# Reading a nanobody interface on PrtN, one edit at a time

The starting design is a nanobody of 118 residues, modelled against the pyocin activator protein PrtN from Pseudomonadota, which switches on pyocin genes. Every structure and every ranking below came from computation, not from an experiment, so whether any of these designs really binds is unknown.

Target sequence (possibly one domain of the protein): MECTTLKTVFLLMAQYDARAVIPIEWVARDFFSHLTADNLVRKISAGAIALPLVRMEDSVRSAKGISLLDLAAYIDRRVEAARKECRQLTGQGGR

Starting nanobody: QVQLVQSGGGLVQAGGSLRLSCAASVRLSTIVIIGWYRQAPGKQRELVADILLQRLINYADSGKGRFTISRDNAKNTVYLQMNRLKPEDTAVYYCHALPLSDDEPNAWGQGTQVTVSS

Predicted complex (target, then binder):
Amino acid sequence: MECTTLKTVFLLMAQYDARAVIPIEWVARDFFSHLTADNLVRKISAGAIALPLVRMEDSVRSAKGISLLDLAAYIDRRVEAARKECRQLTGQGGR
Amino acid sequence: QVQLVQSGGGLVQAGGSLRLSCAASVRLSTIVIIGWYRQAPGKQRELVADILLQRLINYADSGKGRFTISRDNAKNTVYLQMNRLKPEDTAVYYCHALPLSDDEPNAWGQGTQVTVSS
């Protein structure tokens, strides 16, 4: 696990009181507020958002969540992709 | 799509201060990184300051101690307070936001000119 991923994990642990699996409703509220929880599940299931769904242990029904570690890794991948795009802009703009 | 609308900027004498504003079309809580870049003529665009997950603030060395990034979640707005400005701070300043969803592109503000005269 790289140092950047560790920082993201710690930030998420602070936000979610060190829960290993975050309820999907919380992930939608906090990171995908343009989507309902149902729409988020649909997009993840269709592969549009590369996050594994997890069935929560204390769920009475088909409640779903996201592993905190998987969310951290997804955030780090998104940040790295964005930074690569920004570097390309500065390289082209430097002419 | 996330839209960022910037305000502020302009001409100021060295030693002066400016505050830049960037209003987002979505809640700041849905944005993984939001912050500021700048690009001087003939130079690469460089990070000035950003906020990761609304909590971890990072400053580039060039503005450290003089610049302060802050946010107002109720207004979906991020600010860059720039104090003790120097002529080398002259650049176009861009607001940048990364939404978490893969199907949303990076967002950039329209840019605002900051000119610091000696």

Residue numbers simply count along each chain, so they won't match the usual antibody schemes.

In the starting pose, CDR3 does much of the work. The binder's Leu100 sits among the target's Phe31, Phe32, Tyr74 and Ile75, while its Leu98 lies against Arg78, Val79 and Ala82. CDR2 adds Leu52 and Leu53 next to the target's Leu11, and CDR1 places Ile33 on Val79. Charge frames this greasy patch: the binder's Asp102 pairs with the target's Arg78, and Asp103 with Lys43. Framework residues Tyr37 and Trp108 rest on the target's Cys86.

Each mutant is compared with the reference, meaning the best design so far.

## 1. Ile33Leu

This CDR1 edit ranked better than the starting design, so Leu33 became part of the reference. Ile33 had touched only the target's Val79. Leu33 kept that contact and also reached Arg83, while neighbouring Val32 settled against the target's Phe31. Leucine is the same size as isoleucine but branches differently, which may have let it cover a little more of the surface.

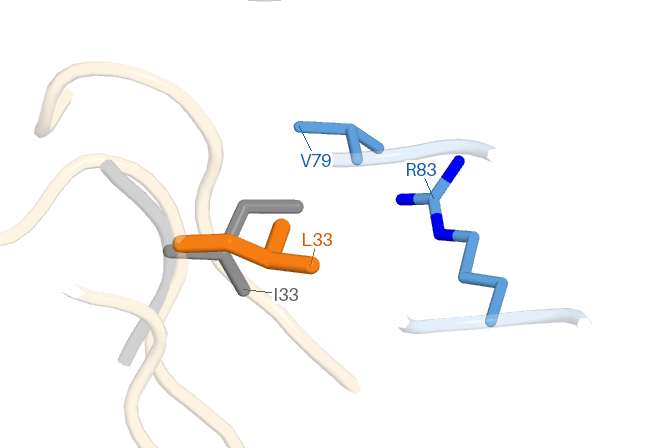
Close-up of Ile33Leu with the target's Val79 and Arg83; the old side chain is gray, the new one orange and the target's residues blue. The close-ups each come from a single predicted structure, whose polar contacts are dashed; the text follows the consensus of the predictions, so the two can differ.

## 2. Leu98Glu

Predicted affinity was far lower for this CDR3 mutant, and the reference stayed put. Leu98 had been lying against the target's Arg78, Val79 and Ala82. The model could not place Glu98 with any confidence, so there are no new contacts to read. A likely reason is that a charged carboxylate is a poor replacement for an oily side chain beside valine and alanine, even with an arginine nearby.

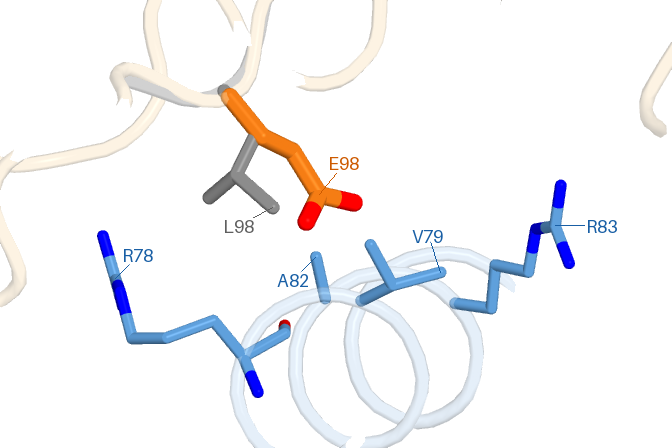
Close-up of Leu98Glu, laid onto the earlier design's pose, with the target's Arg78, Val79, Ala82 and Arg83.

## 3. Leu98Ile

At the same position, isoleucine ranked worse than the reference, though not as badly as glutamate had. Of Leu98's three target contacts, Ile98 kept only Ala82, losing Arg78 and Val79. Elsewhere, the binder's Val32 picked up the target's Ile75 and Thr30 let go of Asp30. Since both side chains are equally greasy, the shape of the branch probably matters here. Leu98 was retained.

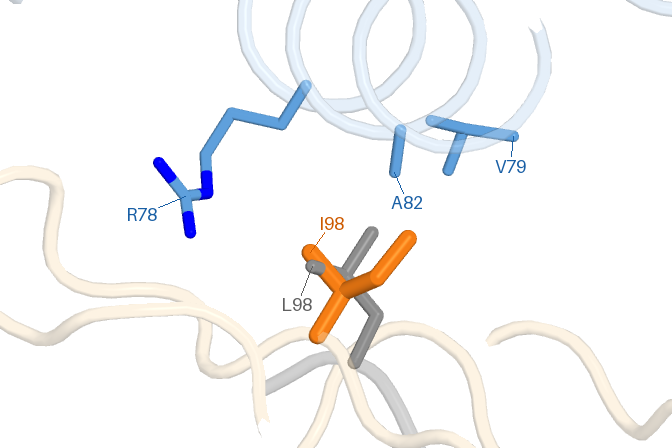
Close-up of Leu98Ile with the target's Arg78, Val79 and Ala82.

## 4. Leu100Phe

This edit, at the centre of CDR3, ranked worse, and the reference kept Leu100. Phe100 still touched the target's Phe31, Phe32, Tyr74 and Ile75, and added Leu71. However, residue 100 lost its backbone hydrogen bonds to Tyr74 and Arg78, and contacts from Thr30, Val32 and the backbone of Asp102 went too. The bulkier ring may have fitted only by disturbing its surroundings.

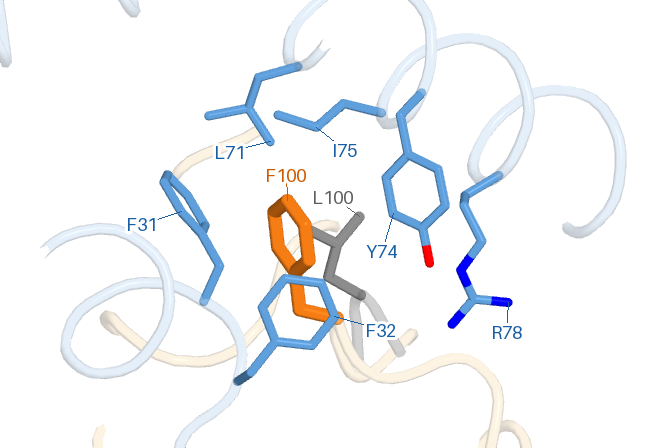
Close-up of Leu100Phe with the target's Phe31, Phe32, Leu71, Tyr74, Ile75 and Arg78.

## 5. Thr30Ser/Asp50Ser

With one edit in CDR1 and one in CDR2, this double mutant ranked far worse and was dropped. Ser30 exchanged Thr30's contact with the target's Asp30 for a hydrogen bond to Ser33. Asp50 had formed a salt bridge with the target's Arg83, and Ser50 made no steady contact at all. Losing that charge pair is the more obvious suspect, but the two edits came together, so this result alone can't settle it.

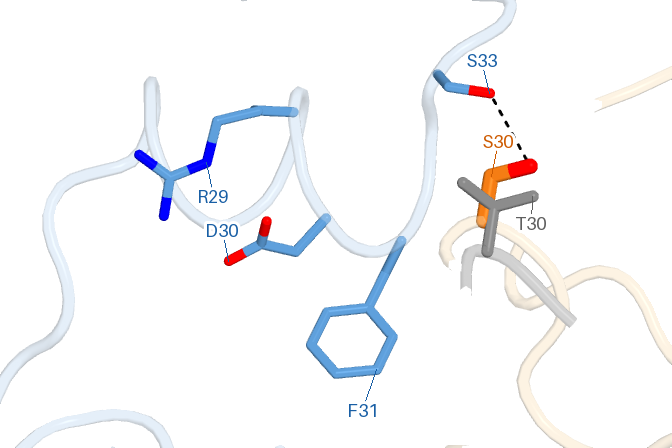
Close-up of Thr30Ser with the target's Arg29, Asp30, Phe31 and Ser33.

## 6. Leu100Met

Methionine at position 100 also ranked worse, and leucine stayed. This one is harder to read, because Met100 kept every contact Leu100 had made, including both backbone hydrogen bonds. The changes were around it: Val32 moved from the target's Phe31 to Ile75, and Thr30 lost Asp30. Methionine's floppier chain might cost something when pinned in place, but the contacts themselves don't explain the drop.

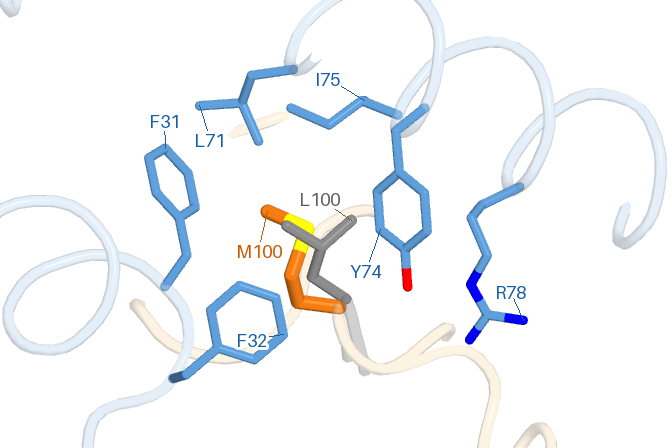
Close-up of Leu100Met with the target's Phe31, Phe32, Leu71, Tyr74, Ile75 and Arg78.

## 7. Asp102Glu/Glu104Phe

Here the predicted affinity was higher than the reference's, and both CDR3 edits were carried forward. On paper much was lost. Asp102 had paired with the target's Arg78 and hydrogen-bonded to Tyr74 and the backbone of Ala50, whereas Glu102 merely lay against Arg78. Residue 104 touched the target's His34 before and after, now with an aromatic ring, and the binder's Ser101 and Asp103 gained hydrogen bonds to that histidine. The closer grouping around His34 may have helped, but the edits were never separated, so neither can take the credit.

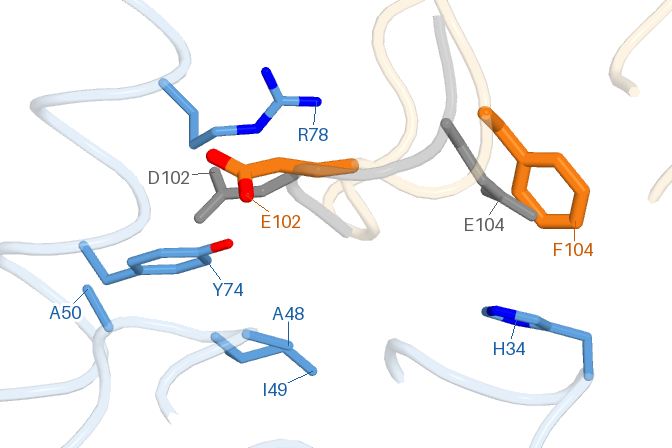
Close-up of Asp102Glu/Glu104Phe with the target's His34, Ala48, Ile49, Ala50, Tyr74 and Arg78.

## 8. Leu100Phe

Tried again on the updated reference, this edit ranked far worse, and Leu100 remained. Phe100 held on to the target's Phe31, Phe32, Tyr74 and Ile75 and to the backbone hydrogen bond with Arg78, but no longer lay against Arg78. Around it, Val32 lost Phe31, Leu53 lost Leu12 and Asp103 lost its packing on His34. Again, the extra bulk seems to have been paid for by the neighbours.

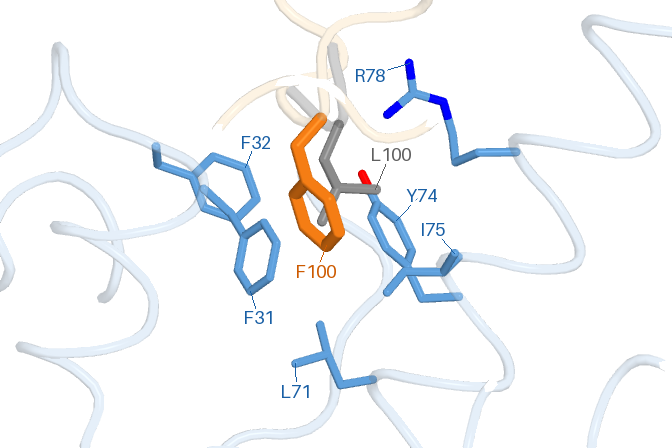
Close-up of Leu100Phe with the target's Phe31, Phe32, Leu71, Tyr74, Ile75 and Arg78.

## 9. Asp50Phe

This CDR2 mutant ranked far worse, leaving the reference as it was. The salt bridge between Asp50 and the target's Arg83 disappeared, and Phe50 found no steady contact to replace it. The binder's Leu33 also lost Arg83, Arg45 lost Leu89, and His96 lost Cys86. With position 50 now changed on its own, the likeliest reading is that a negative charge is needed opposite this arginine.

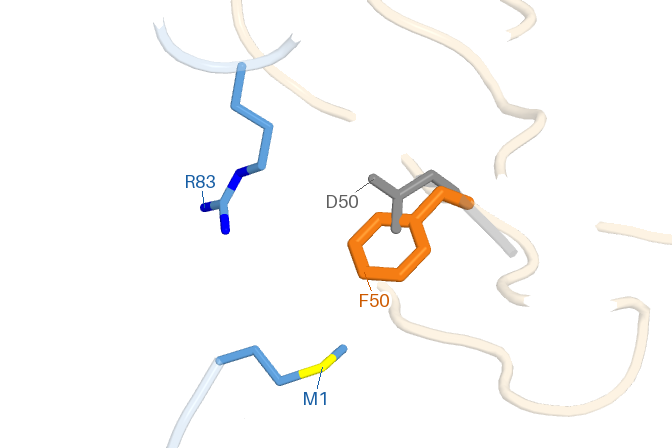
Close-up of Asp50Phe with the target's Met1 and Arg83.

## 10. Leu52Asn/Leu100Lys

Predicted affinity fell a long way for this pair, and neither edit was kept. Leu52 had touched the target's Leu11, and Leu100 had sat among Phe31, Phe32, Tyr74, Ile75 and Arg78. Neither replacement could be placed reliably. Putting a polar amide and a positive charge where two leucines had met a largely greasy surface is a plausible cause, although the shares can't be divided.

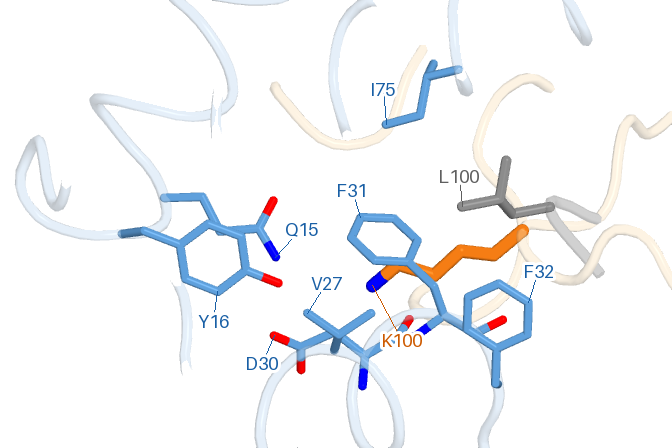
Close-up of Leu100Lys, laid onto the earlier design's pose, with the target's Gln15, Tyr16, Val27, Asp30, Phe31, Phe32 and Ile75.

## 11. Val32Tyr

This CDR1 edit ranked far worse, so Val32 stayed. Tyr32 itself looked well occupied, touching the target's Phe31 as valine had and adding Arg78. Glu102 even regained a salt bridge with Arg78. Yet Leu52 and Leu53 both came away from the target's Leu11, and Leu33 from Arg83. The large side chain may have pushed the neighbouring loops off their greasy contacts.

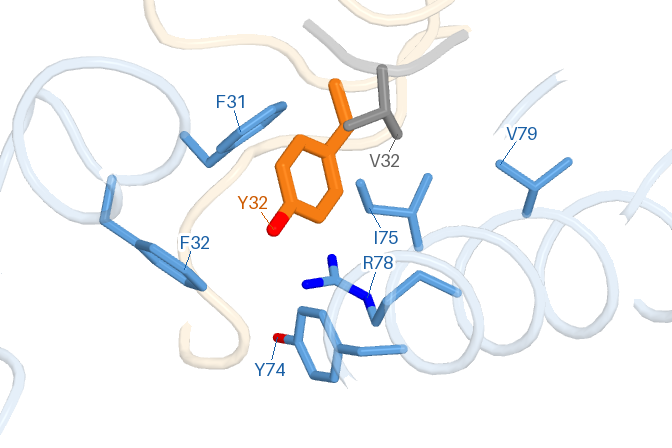
Close-up of Val32Tyr with the target's Phe31, Phe32, Tyr74, Ile75, Arg78 and Val79.

## 12. Leu98Ile/Ser101Leu

This CDR3 double mutant ranked far worse and went no further. Leu98 had covered the target's Arg78, Val79 and Ala82, while Ser101 had touched Phe32 and hydrogen-bonded to His34. Neither new side chain had a dependable position in the model. Leu98Ile alone had already ranked worse on an earlier reference, and Leu101 cannot make a side-chain hydrogen bond to His34, so both edits may have contributed.

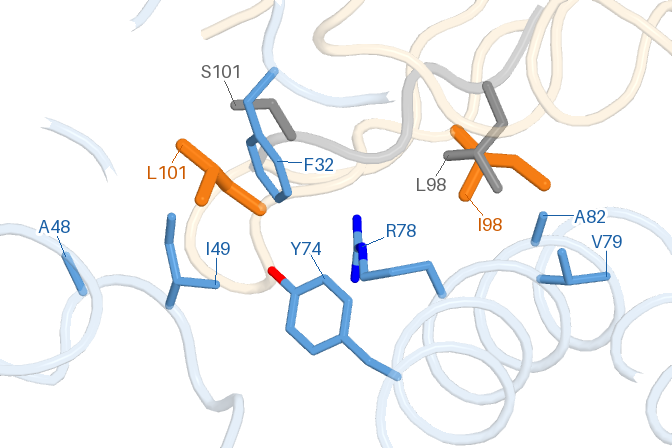
Close-up of Leu98Ile/Ser101Leu with the target's Phe32, Ala48, Ile49, Tyr74, Arg78, Val79 and Ala82.

## 13. Ser101Asn

Asparagine at position 101 ranked better, and it joined the reference. Ser101's hydrogen bond to the target's His34 and its contact with Phe32 gave way to Asn101 lying against His34. Leu53 and Leu100 both lost Ile75, and Leu100 lost its backbone hydrogen bond to Arg78. That is a shorter contact list, so it doesn't account for the gain. At most, a longer polar side chain appears to suit the space beside His34.

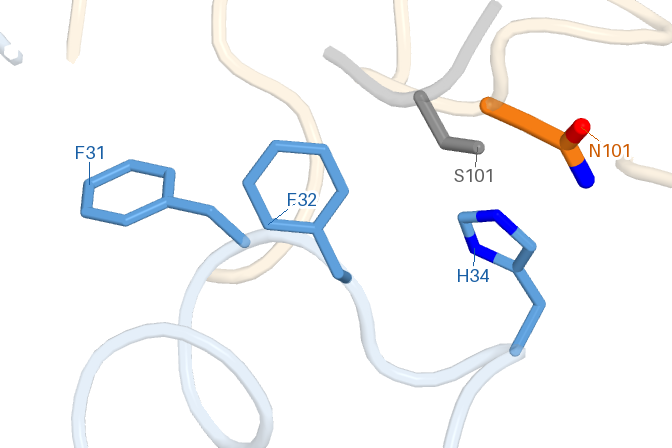
Close-up of Ser101Asn with the target's Phe31, Phe32 and His34.

## 14. Leu100Phe

On the reference now carrying Asn101, phenylalanine at position 100 ranked worse once more. Leu100 had touched the target's Phe31, Phe32, Tyr74 and Arg78, but Phe100 lay against Phe31 alone, with a backbone hydrogen bond to Arg78. Glu102 gained Tyr74, while Val32, Leu33 and Leu98 each lost a target contact. The ring again looks too bulky for this spot, and leucine was kept.

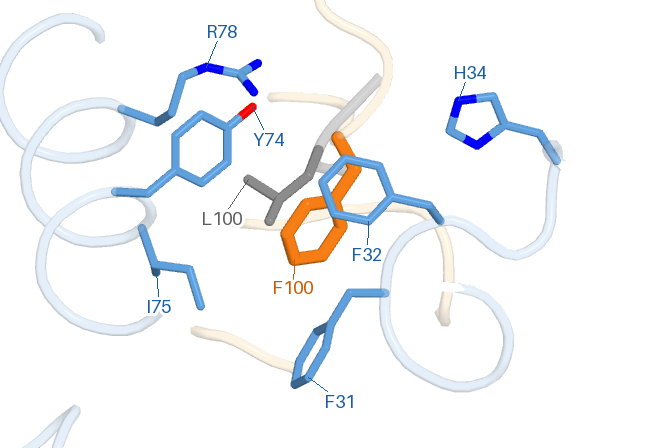
Close-up of Leu100Phe with the target's Phe31, Phe32, His34, Tyr74, Ile75 and Arg78.

## 15. Leu53Ile

This CDR2 mutant ranked far worse, and Leu53 stayed. Ile53 still touched the target's Leu11 and Leu12, swapping Phe31 for Ile75, and Leu100 gained Ile75 as well. So large a drop is not obvious from those contacts. The lost contact with Phe31 and the different branching are the only visible hints.

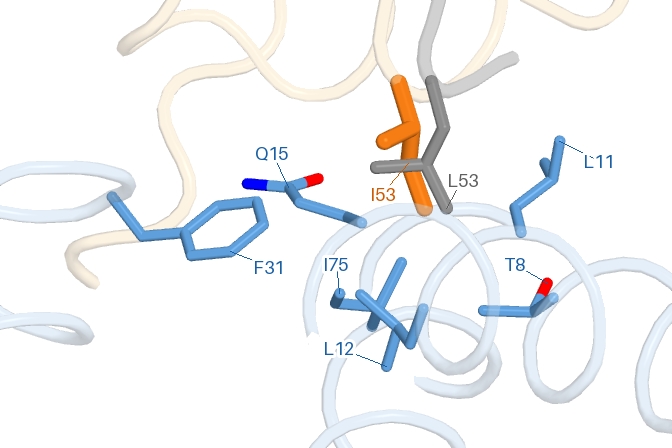
Close-up of Leu53Ile with the target's Thr8, Leu11, Leu12, Gln15, Phe31 and Ile75.

## 16. Leu52Phe/Leu100Phe

The pair ranked far worse than the reference, and both leucines were retained. Leu52 had only grazed the target's Thr8, Leu11, Ile75 and Val79, and Phe52 pressed firmly against all four. Phe100, meanwhile, gave up Phe32, Tyr74 and Arg78 side-chain contacts for Ile75 and a backbone hydrogen bond to Arg78. Leu100Phe alone had ranked worse on this same reference, so the fuller contact at position 52 evidently didn't rescue it; whether Phe52 did harm of its own is unclear.

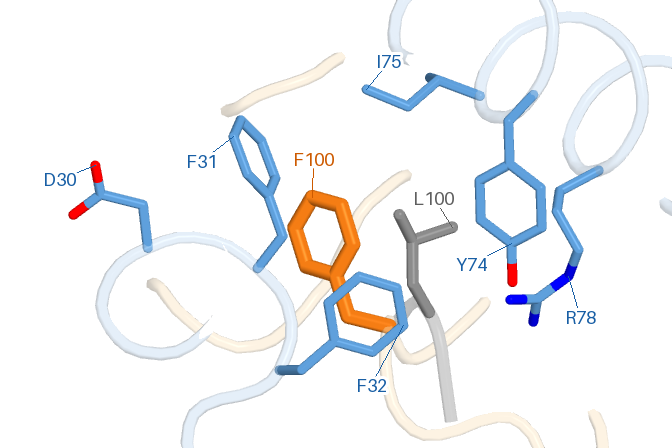
Close-up of Leu100Phe with the target's Asp30, Phe31, Phe32, Tyr74, Ile75 and Arg78.

## The best design

The overall best is the mutant from trial 13, carrying Ile33Leu, Ser101Asn, Asp102Glu and Glu104Phe. It ranked far better than the starting design, though its interface is predicted with only moderate confidence. In its final model, Glu102 forms a salt bridge with the target's Lys43 and a hydrogen bond to His34.

Final nanobody: QVQLVQSGGGLVQAGGSLRLSCAASVRLSTIVLIGWYRQAPGKQRELVADILLQRLINYADSGKGRFTISRDNAKNTVYLQMNRLKPEDTAVYYCHALPLNEDFPNAWGQGTQVTVSS

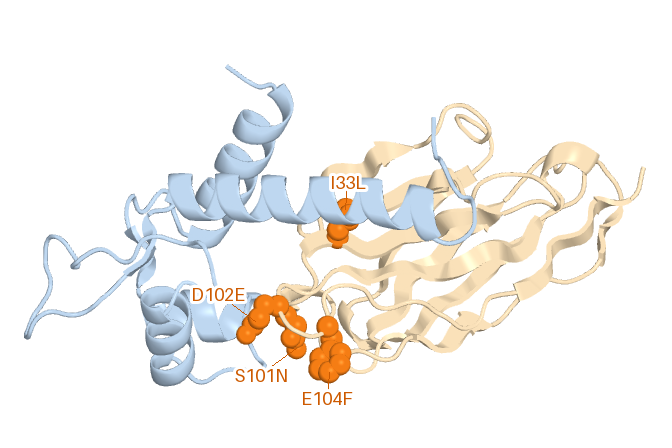
The whole final complex, with the target in pale blue, the binder in pale orange and the side chains that differ from the start as orange spheres.

## What this target wants from a binder

The predictions favor a greasy core with well-placed charge around it. Leucine is the choice at binder position 100, facing the target's Phe31, Phe32 and Tyr74: phenylalanine lost on three successive references, methionine lost too, and lysine failed alongside a second edit. Leucine also led at 98, over isoleucine and glutamate, and at 53, over isoleucine. At 33 it beat isoleucine. Equal greasiness is therefore not enough; shape seems to count. Position 32 favors compact valine over tyrosine. Leucine at 52 is a safe default, but its replacements were only tried in pairs.

Position 50 calls for aspartate opposite the target's Arg83, since both serine (in a pair) and phenylalanine ranked far worse. Near His34, asparagine at 101 did best, and glutamate at 102 with phenylalanine at 104 helped as a pair, for reasons the contacts leave open.

What to avoid is charge or polarity in the leucine sites, extra bulk at 100 or 32, and loss of the acid at 50. A longer contact list is also a poor guide by itself: some mutants gained contacts and fell, while others lost them and rose.